Tuning a minibinder against a HipA domain protein

The target is a HipA N-terminal subdomain 1 domain-containing protein from Saprospirales, and the sequence used here may be just one domain of it.

Target sequence: MFNKLIDRFQVFFKSEDREVDLSTPVDSIAEFDLTYQHLIIGTLQHQDGQWSFAYSEAFKNQNQIKAIVDFPDKDKVYQSSMLFPFFSSRIPSLQRLKIQKAIPENFTMDEVGLLKMFGKQSITNPYQLVSS

The site is made largely of loops. It includes a hydrophobic patch around target Phe71, Tyr78, Phe84 and Pro85, with the acidic Asp70 alongside, and a more polar stretch carrying target Ser93, Gln95 and Arg96.

Starting binder: SLEAEFRRRFRLLRRRFLRQVKLWEAWFKENGLSDEDYYEKVLDTYEIFEIDLRDLIEYFRKLQ

The two are predicted to dock like this:
């Protein structure tokens, strides 16, 4: 009985190595809107190996919603070759059963795909991230 | 074994937690952001780790 259970575990957990060093292909093109209460706060983009985040003009023209702690300068275009932790923290652990079961076969395991699939909601902030 | 698989997945969750904390630290240092705000990110990351661990524990309990 345990041997059969162990075999099923090994099949189930075979994707565990996928999580370790997630990356974004240099040629990947992606765009996401960060939203709150129907306002587009800013836009996250990836192109030519660079992630960028910038606040929207609509956000800059209002005073009710404070800037995100991670991005305190409303006028700056933030750039990085690595996905900002504000967004990468939205990617769930691949060790969770619910997450592994939701991932299709032949899914290309990268940050853009995982953000599109799982990154809309965050446990730690009220912003929604919507692929555009 | 079942215990060995649980320990392996637990180590991966712990590694993810430590990596996320390290990424927050680097970002906050690089951008001159406050230590208090960094500590809040660490607490948030621990909350996520706790949820992930609880989910893992429940899964393995159902297999026993």

This 64-residue minibinder meets the site with two helices and the loop between them. All the structures and binding outcomes below come from computation, not measurement. Each design adds mutations to the working design, the best one so far, and is compared with it. Residues belong to the binder unless identified as the target's.

1. The L13I, Y59D mutant is predicted to bind more avidly than the starting design. Ile13, in helix 1, rests against target Gln95 as the leucine did. In helix 2, Asp59 keeps the tyrosine's contact with target Leu97 and adds a hydrogen bond to its backbone, while Gln20 gains one to target Ser88. These bonds may explain the gain, though neither mutation is tested alone. Both are carried forward.

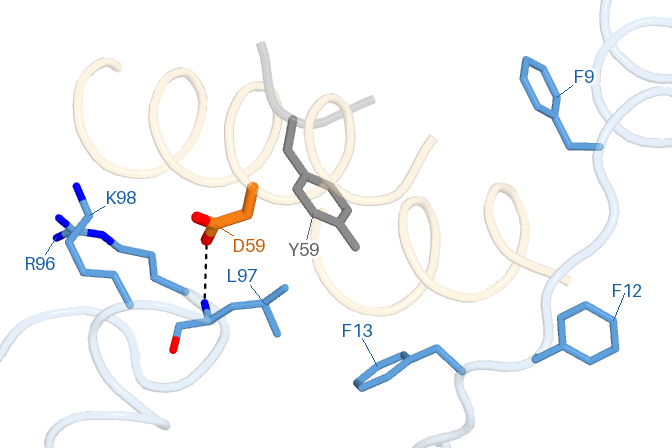
Y59D near target Arg96 and Leu97, with the old side chain gray, the new one orange and target residues blue. Dashes in these pictures mark polar contacts in a single prediction; only those that persist from model to model count as bonds in the text.

2. With E5V, R9K and N31Q, all in helix 1, modelled binding is stronger than the working design's. Glu5 had no lasting contact, whereas Val5 meets target Phe12 and Phe13, suitable partners for a nonpolar side chain. Arg9 touched target Phe13 and Gln95; Lys9 hydrogen-bonds to target Ser15, Gln95 and the Phe12 backbone. Gln31, longer than asparagine, reaches target Lys76 with a hydrogen bond and lies against target Tyr78. Any of these could contribute, and all three join the working design.

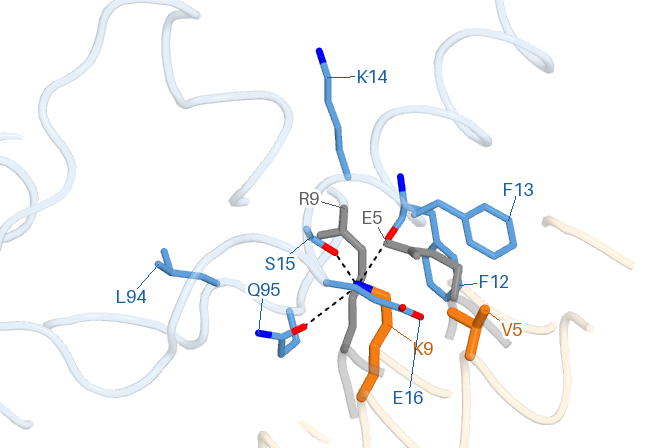
R9K and E5V beside target Phe12, Phe13, Ser15 and Gln95.

3. Together, D55R, D59I and L63Y weaken predicted binding. Asp55 formed a salt bridge with target Arg96, and Arg55 puts a like charge there instead. Ile59 cannot supply the side-chain hydrogen bond to target Leu97. Tyr63 touches only target Phe9, where leucine also reached target Arg8 and Phe12. Each is a plausible cost, and the working design stays.

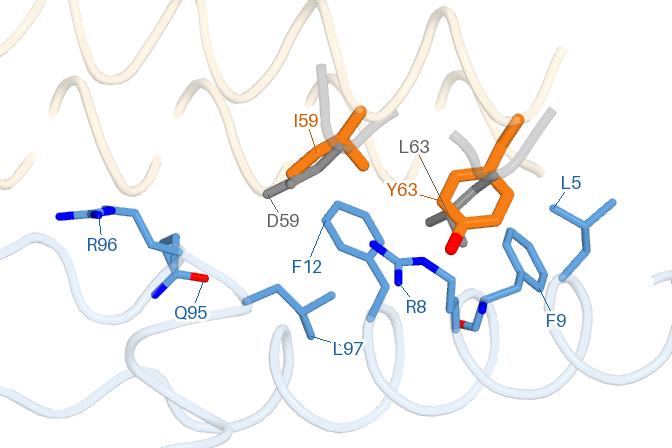
L63Y and D59I with target Arg8, Phe9, Phe12 and Leu97.

4. For the W24H, E47A variant, we'd expect binding on par with the working design's. The smaller His24 keeps target Pro85 but gives up target Asp70 and Phe86, while Phe28 picks up the Asp70 contact. Position 47 only grazes the target either way. The large ring at 24 therefore seems dispensable, but neither mutation is adopted from this design.

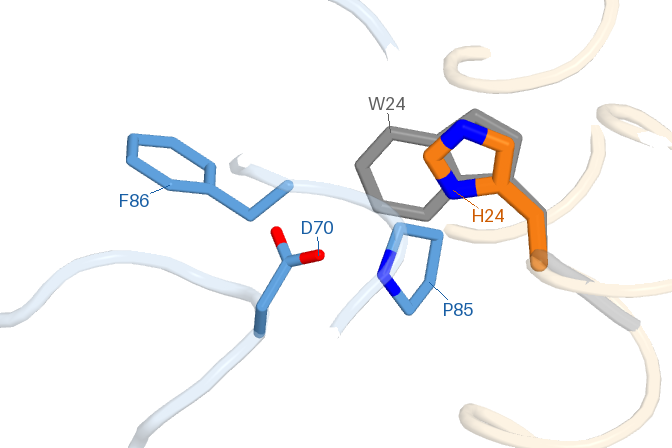
W24H near target Asp70, Pro85 and Phe86, with the old binder laid onto the new pose.

5. The L23I, W27Y, Q31M mutant is expected to bind about as the working design does. Position 23 trades target Met82 for Pro85. Tyr27 preserves the hydrogen bond to the backbone of target Asp70 but loses tryptophan's aromatic neighbours, and Met31 stays on target Tyr78 without bonding to target Lys76. The contacts do not explain why these losses cost so little. Nothing is carried forward.

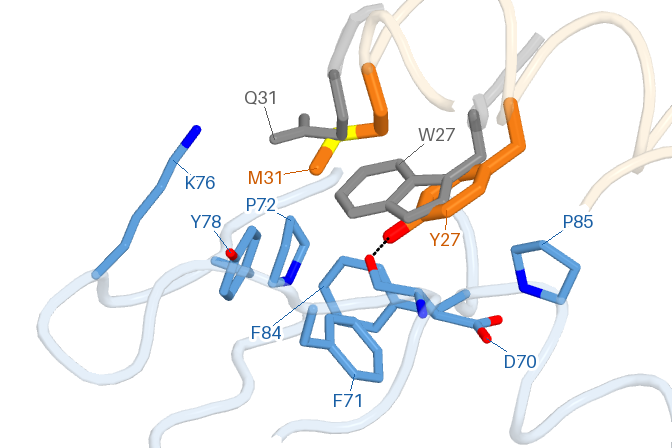
W27Y and Q31M among target Asp70, Lys76, Tyr78 and Pro85.

6. The design with K9N, L12N and L23W is computed to bind more weakly. The short Asn9 loses lysine's hydrogen bonds and only brushes target Gln95, although Asn12 now bonds to that residue. Trp23 spreads from target Met82 across to Pro85, and the binder shifts. The lost lysine bonds or the added bulk may be responsible, and the set is dropped.

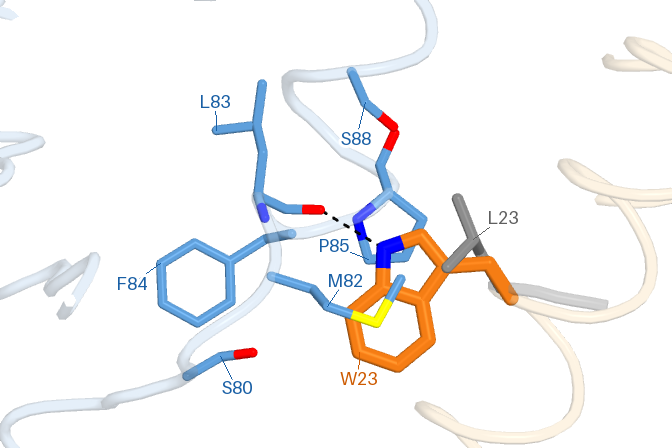
L23W along target Met82, Leu83, Phe84 and Pro85, with the old binder overlaid on the new pose.

7. L56E with L63F weakens modelled binding. Glu56 leaves target Phe12 for a salt bridge with target Arg96 and a backbone hydrogen bond at target Leu97. Position 63 moves from target Arg8, Phe9 and Phe12 to target Phe2, Leu97 and Lys101, while Leu2 and Val5 lose target Phe13. The new polar bonds apparently do not repay the disturbed hydrophobic packing. The working design is unchanged.

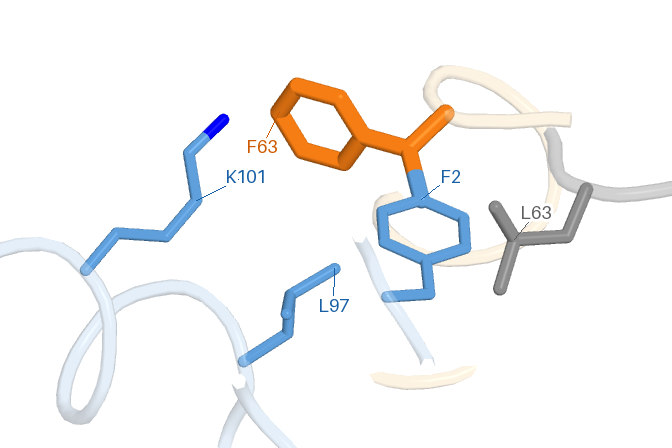
L63F with target Phe2, Leu97 and Lys101, the old binder laid onto the new pose.

8. For L12N, D55N and L63F, expected binding is about level with the working design's. Asn12 stays against target Gln95, and this time Phe63 keeps leucine's partners and adds target Leu5. Neutral Asn55 still touches target Arg96, but the salt bridges from positions 52 and 55 both vanish, which suggests they are not essential. The mutations are not kept.

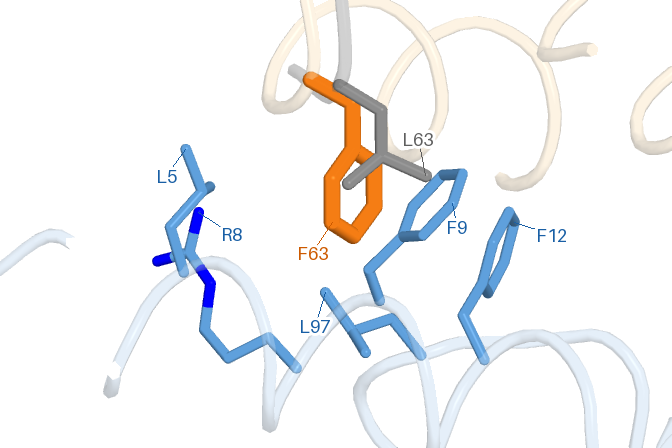
L63F beside target Leu5, Arg8, Phe9 and Phe12.

9. The L2Y, V5T, R16E mutant is predicted to bind much like the working design. Tyr2 adds target Phe9 to its Phe13 contact, and Thr5, shaped like valine, holds the same target rings. Glu16 replaces arginine's hydrogen bond to the backbone of target Ile91 with one to target Ser93. That exchange may be why a charge reversal is tolerated. The working design stays.

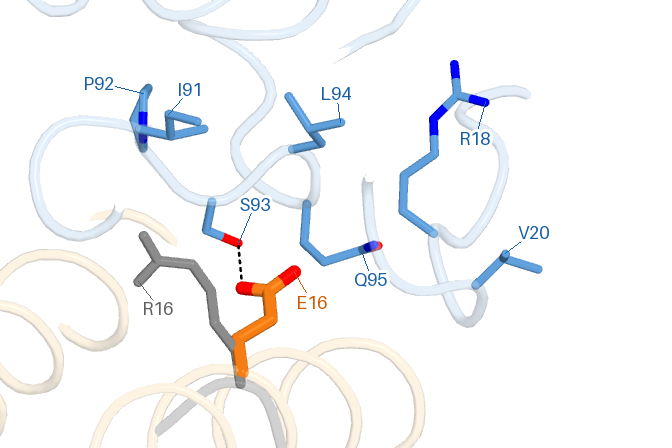
R16E next to target Ile91, Pro92 and Ser93.

10. With L23Q and E47W, computed binding is about as strong as before. Polar Gln23 lets go of target Met82, while Trp47 settles against target Ile123, where glutamate had only skimmed target Thr124. The hydrogen bonds from Gln20 and Gln31 also disappear. Gains and losses may cancel, and neither mutation is retained.

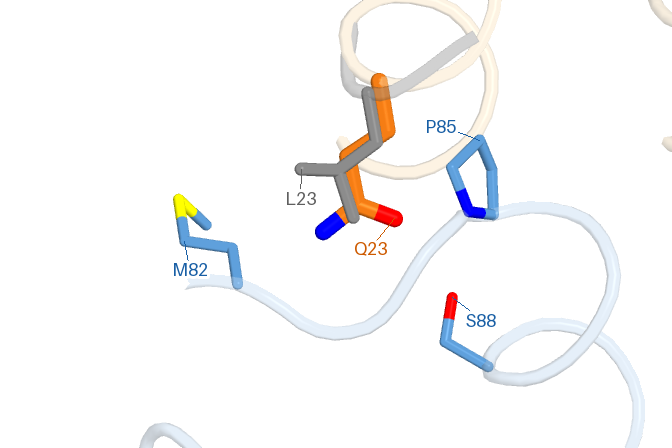
L23Q near target Met82, Pro85 and Ser88.

11. I13S, R16M and D59E together greatly weaken predicted binding. The binder cannot be placed reliably, so there are no new contacts to interpret. The replaced residues supplied packing against target Gln95 and hydrogen bonds to the backbones of target Ile91 and Leu97. Disturbing all of these at once may be too much, but no single mutation can be blamed. All are discarded.

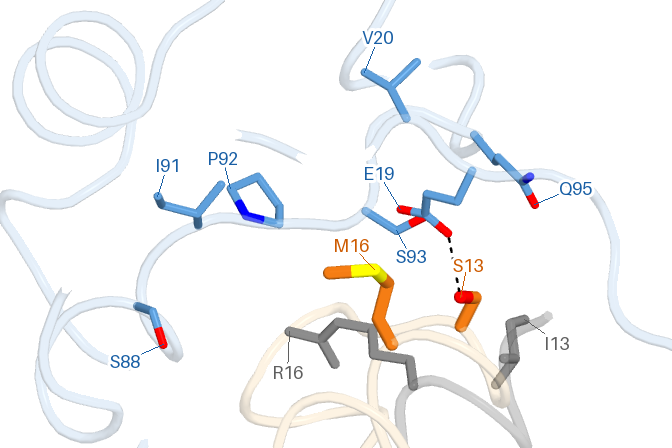
R16M and I13S with target Ile91, Pro92, Ser93 and Gln95.

12. For the L12K, R16K, W24H variant, we'd expect stronger binding than the working design's. Lys12 keeps target Gln95 and also reaches the acidic target Glu19, while Arg15 gains a salt bridge with target Asp21. Lys16 reproduces arginine's contacts, and His24 again retains only target Pro85. A better charge match with the target's acidic loop is one possible reason, though the mutations are not separated. This becomes the working design.

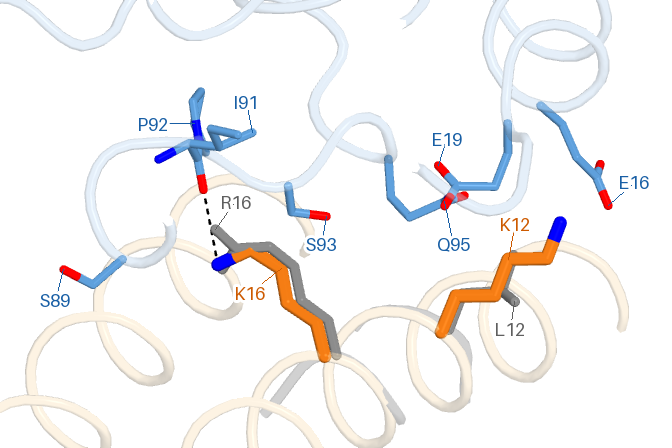
R16K and L12K facing target Glu19, Ile91, Ser93 and Gln95.

13. The L2M, K12Q, D37S mutant is modelled to bind about as well as the new working design. Position 2 makes no steady contact in either form, and Ser37 nearly loses target Val69. Gln12 holds target Gln95 but not Glu19, and the Arg15 salt bridge goes too. Those charge pairs alone are thus unlikely to explain the previous gain. Nothing is adopted.

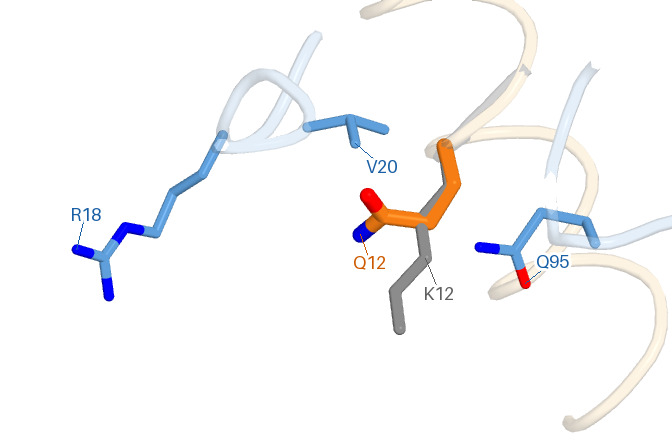
K12Q near target Arg18, Val20 and Gln95, with the old binder overlaid on the new pose.

14. The design carrying L23A, F28N and E50Q has roughly the same predicted affinity. Ala23 keeps target Pro85 but not Met82, and position 50 remains off the interface. Asn28 gives up phenylalanine's packing against target Val69 and Asp70. Leu33 and Trp27 respectively pick up those partners, perhaps compensating. The working design stands.

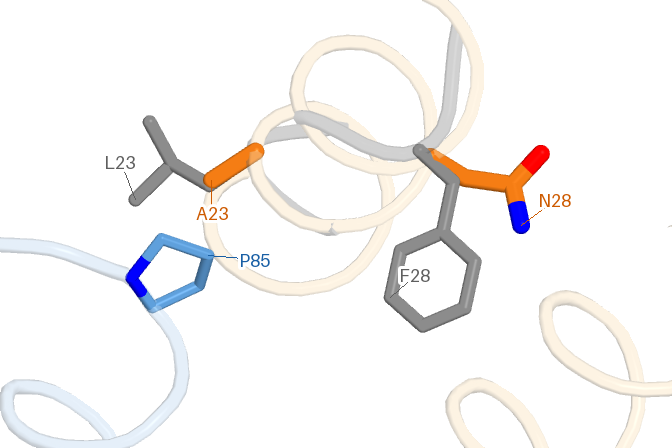
L23A and F28N with target Pro85, the old binder laid onto the new pose.

15. L23V, L33V and K62R leave computed binding essentially unchanged. Val23 retains only target Pro85, and in the loop, Val33 exchanges target Asp70 and Pro72 for Val69. Arg62 loses a marginal contact with target Arg8. Smaller hydrophobic side chains seem adequate at 23 and 33, but the set is not kept.

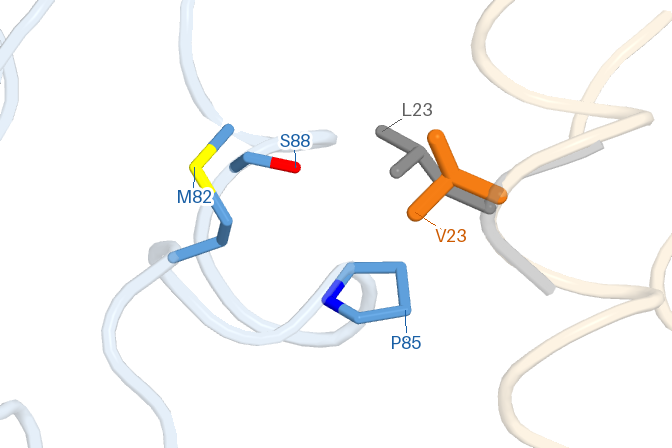
L23V beside target Met82, Pro85 and Ser88.

16. For Q20M, D55L and F60K, we'd expect weaker binding than the working design's. Met20 swaps the hydrogen bond to target Ser88 for contact with target Pro85 and Ser89. Leu55 still touches target Arg96, but neither it nor Asp52 forms a salt bridge. Lys60 loses phenylalanine's packing against target Phe12. Since design 8 tolerates losing those salt bridges, the missing ring or the nonpolar replacements may matter more. All three are dropped.

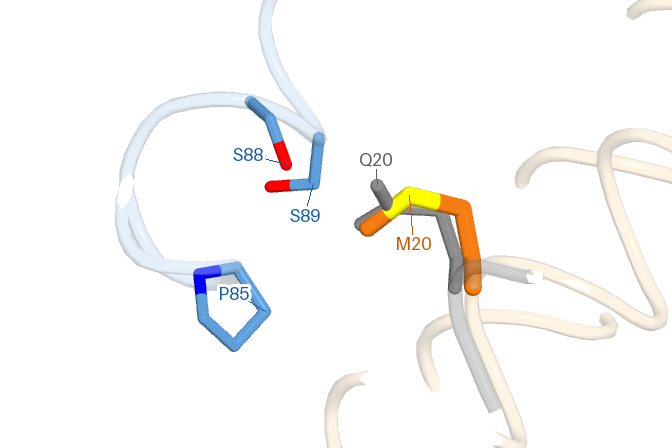
Q20M near target Pro85, Ser88 and Ser89.

17. The R8Q, D44N, K62Y mutant is predicted to bind about as the working design does. Gln8 loses a salt bridge with target Glu16, while Arg19 gains one with target Asp21, possibly offsetting it. Asn44 lies against target Thr124 like the similarly sized aspartate, and Tyr62 finds no lasting partner. The working design is retained.

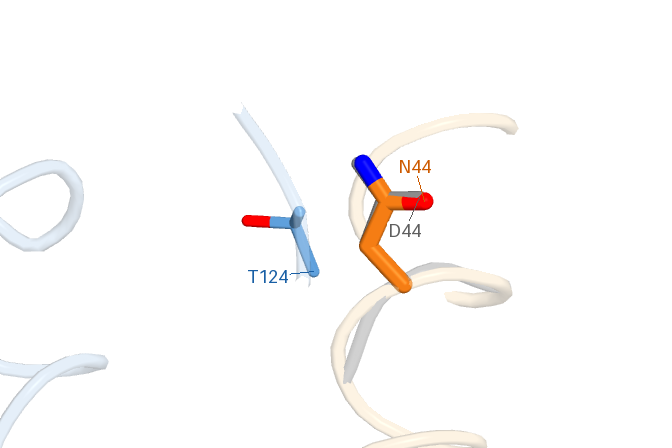
D44N beside target Thr124, with the old binder overlaid on the new pose.

18. With R8E, L33I and D52E, modelled binding is about equally strong. Glu8 forfeits the salt bridge and scarcely meets target Glu16. Ile33 adds target Val69 to leucine's contacts, and the longer Glu52 keeps its bridge to target Arg96 while hydrogen-bonding to the backbone of target Ser93. These changes may balance, and none is carried forward.

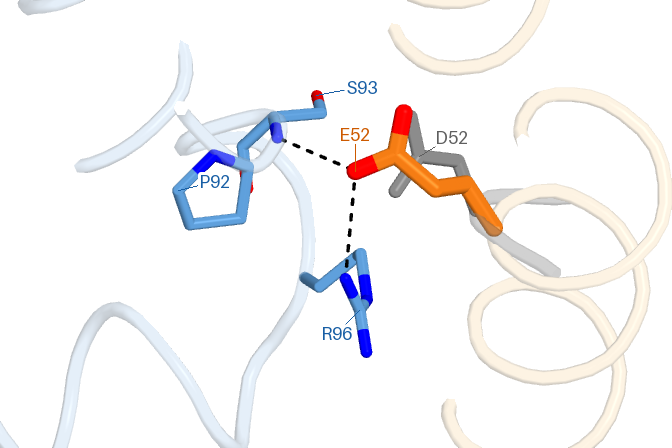
D52E with target Pro92, Ser93 and Arg96.

19. K12L, Q20Y and L63E together weaken predicted binding. Leu12 touches target Glu16 in place of Glu19, and Arg15 loses its salt bridge. Tyr20 bonds to the backbone of target Ser88 and brings more bulk than glutamine. Glu63 gains a salt bridge with target Arg8 but leaves target Phe12. As in design 7, a new charge pair may not make up for lost hydrophobic contact, though the cause is not isolated. The working design stays.

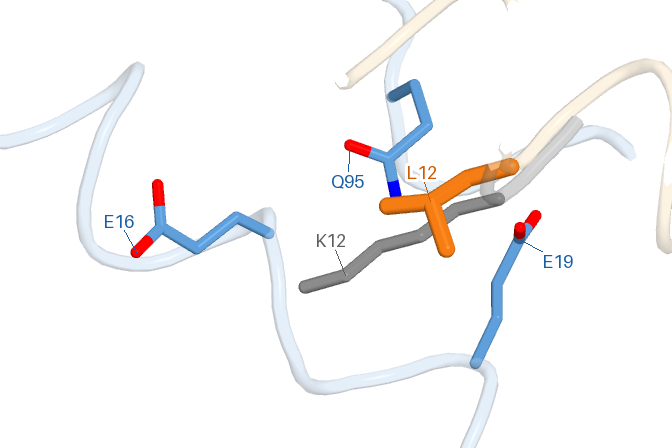
K12L near target Glu16, Glu19 and Gln95.

The best overall is design 12, which is predicted to bind far more strongly than the start and has a confidently modelled interface. It carries E5V, R9K, L12K, L13I, R16K, W24H, N31Q and Y59D.

Final binder: SLEAVFRRKFRKIRRKFLRQVKLHEAWFKEQGLSDEDYYEKVLDTYEIFEIDLRDLIEDFRKLQ

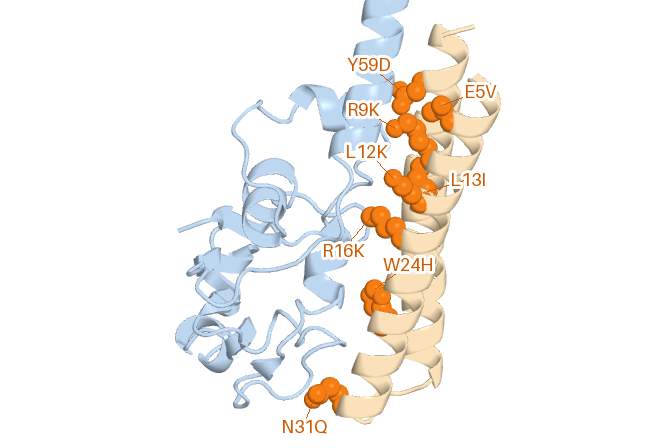
The whole final complex, with the target pale blue, the binder pale orange and side chains that differ from the start as orange spheres.

Because mutations always come in groups, what this target wants at each position is an inference. The predictions favor hydrophobic cover for target Phe12 and Phe13, supplied by Val5, Phe60 and Leu63. They also favor Lys9 and Ile13 at target Gln95, and side chains that hydrogen-bond to the target backbone: Lys16 at Ile91 and Asp59 at Leu97. An aromatic hydrogen-bond donor at 27, tryptophan or tyrosine, suits the patch by target Asp70 and Pro85, and glutamine suits position 20. Acids at 52 and 55 complement target Arg96, and basic residues at 8, 12 and 15 face target Glu16, Glu19 and Asp21, although these charge pairs can be lost at little predicted cost. Positions 23, 24, 28 and 33 accept smaller side chains.

The predictions disfavor sets that put charged residues at 56, 60 or 63, arginine or leucine at 55, or methionine or tyrosine at 20. The same goes for shortening Lys9 while enlarging position 23, and for replacing Asp59, above all when Ile13 and the hydrogen-bonding side chain at 16 are lost with it.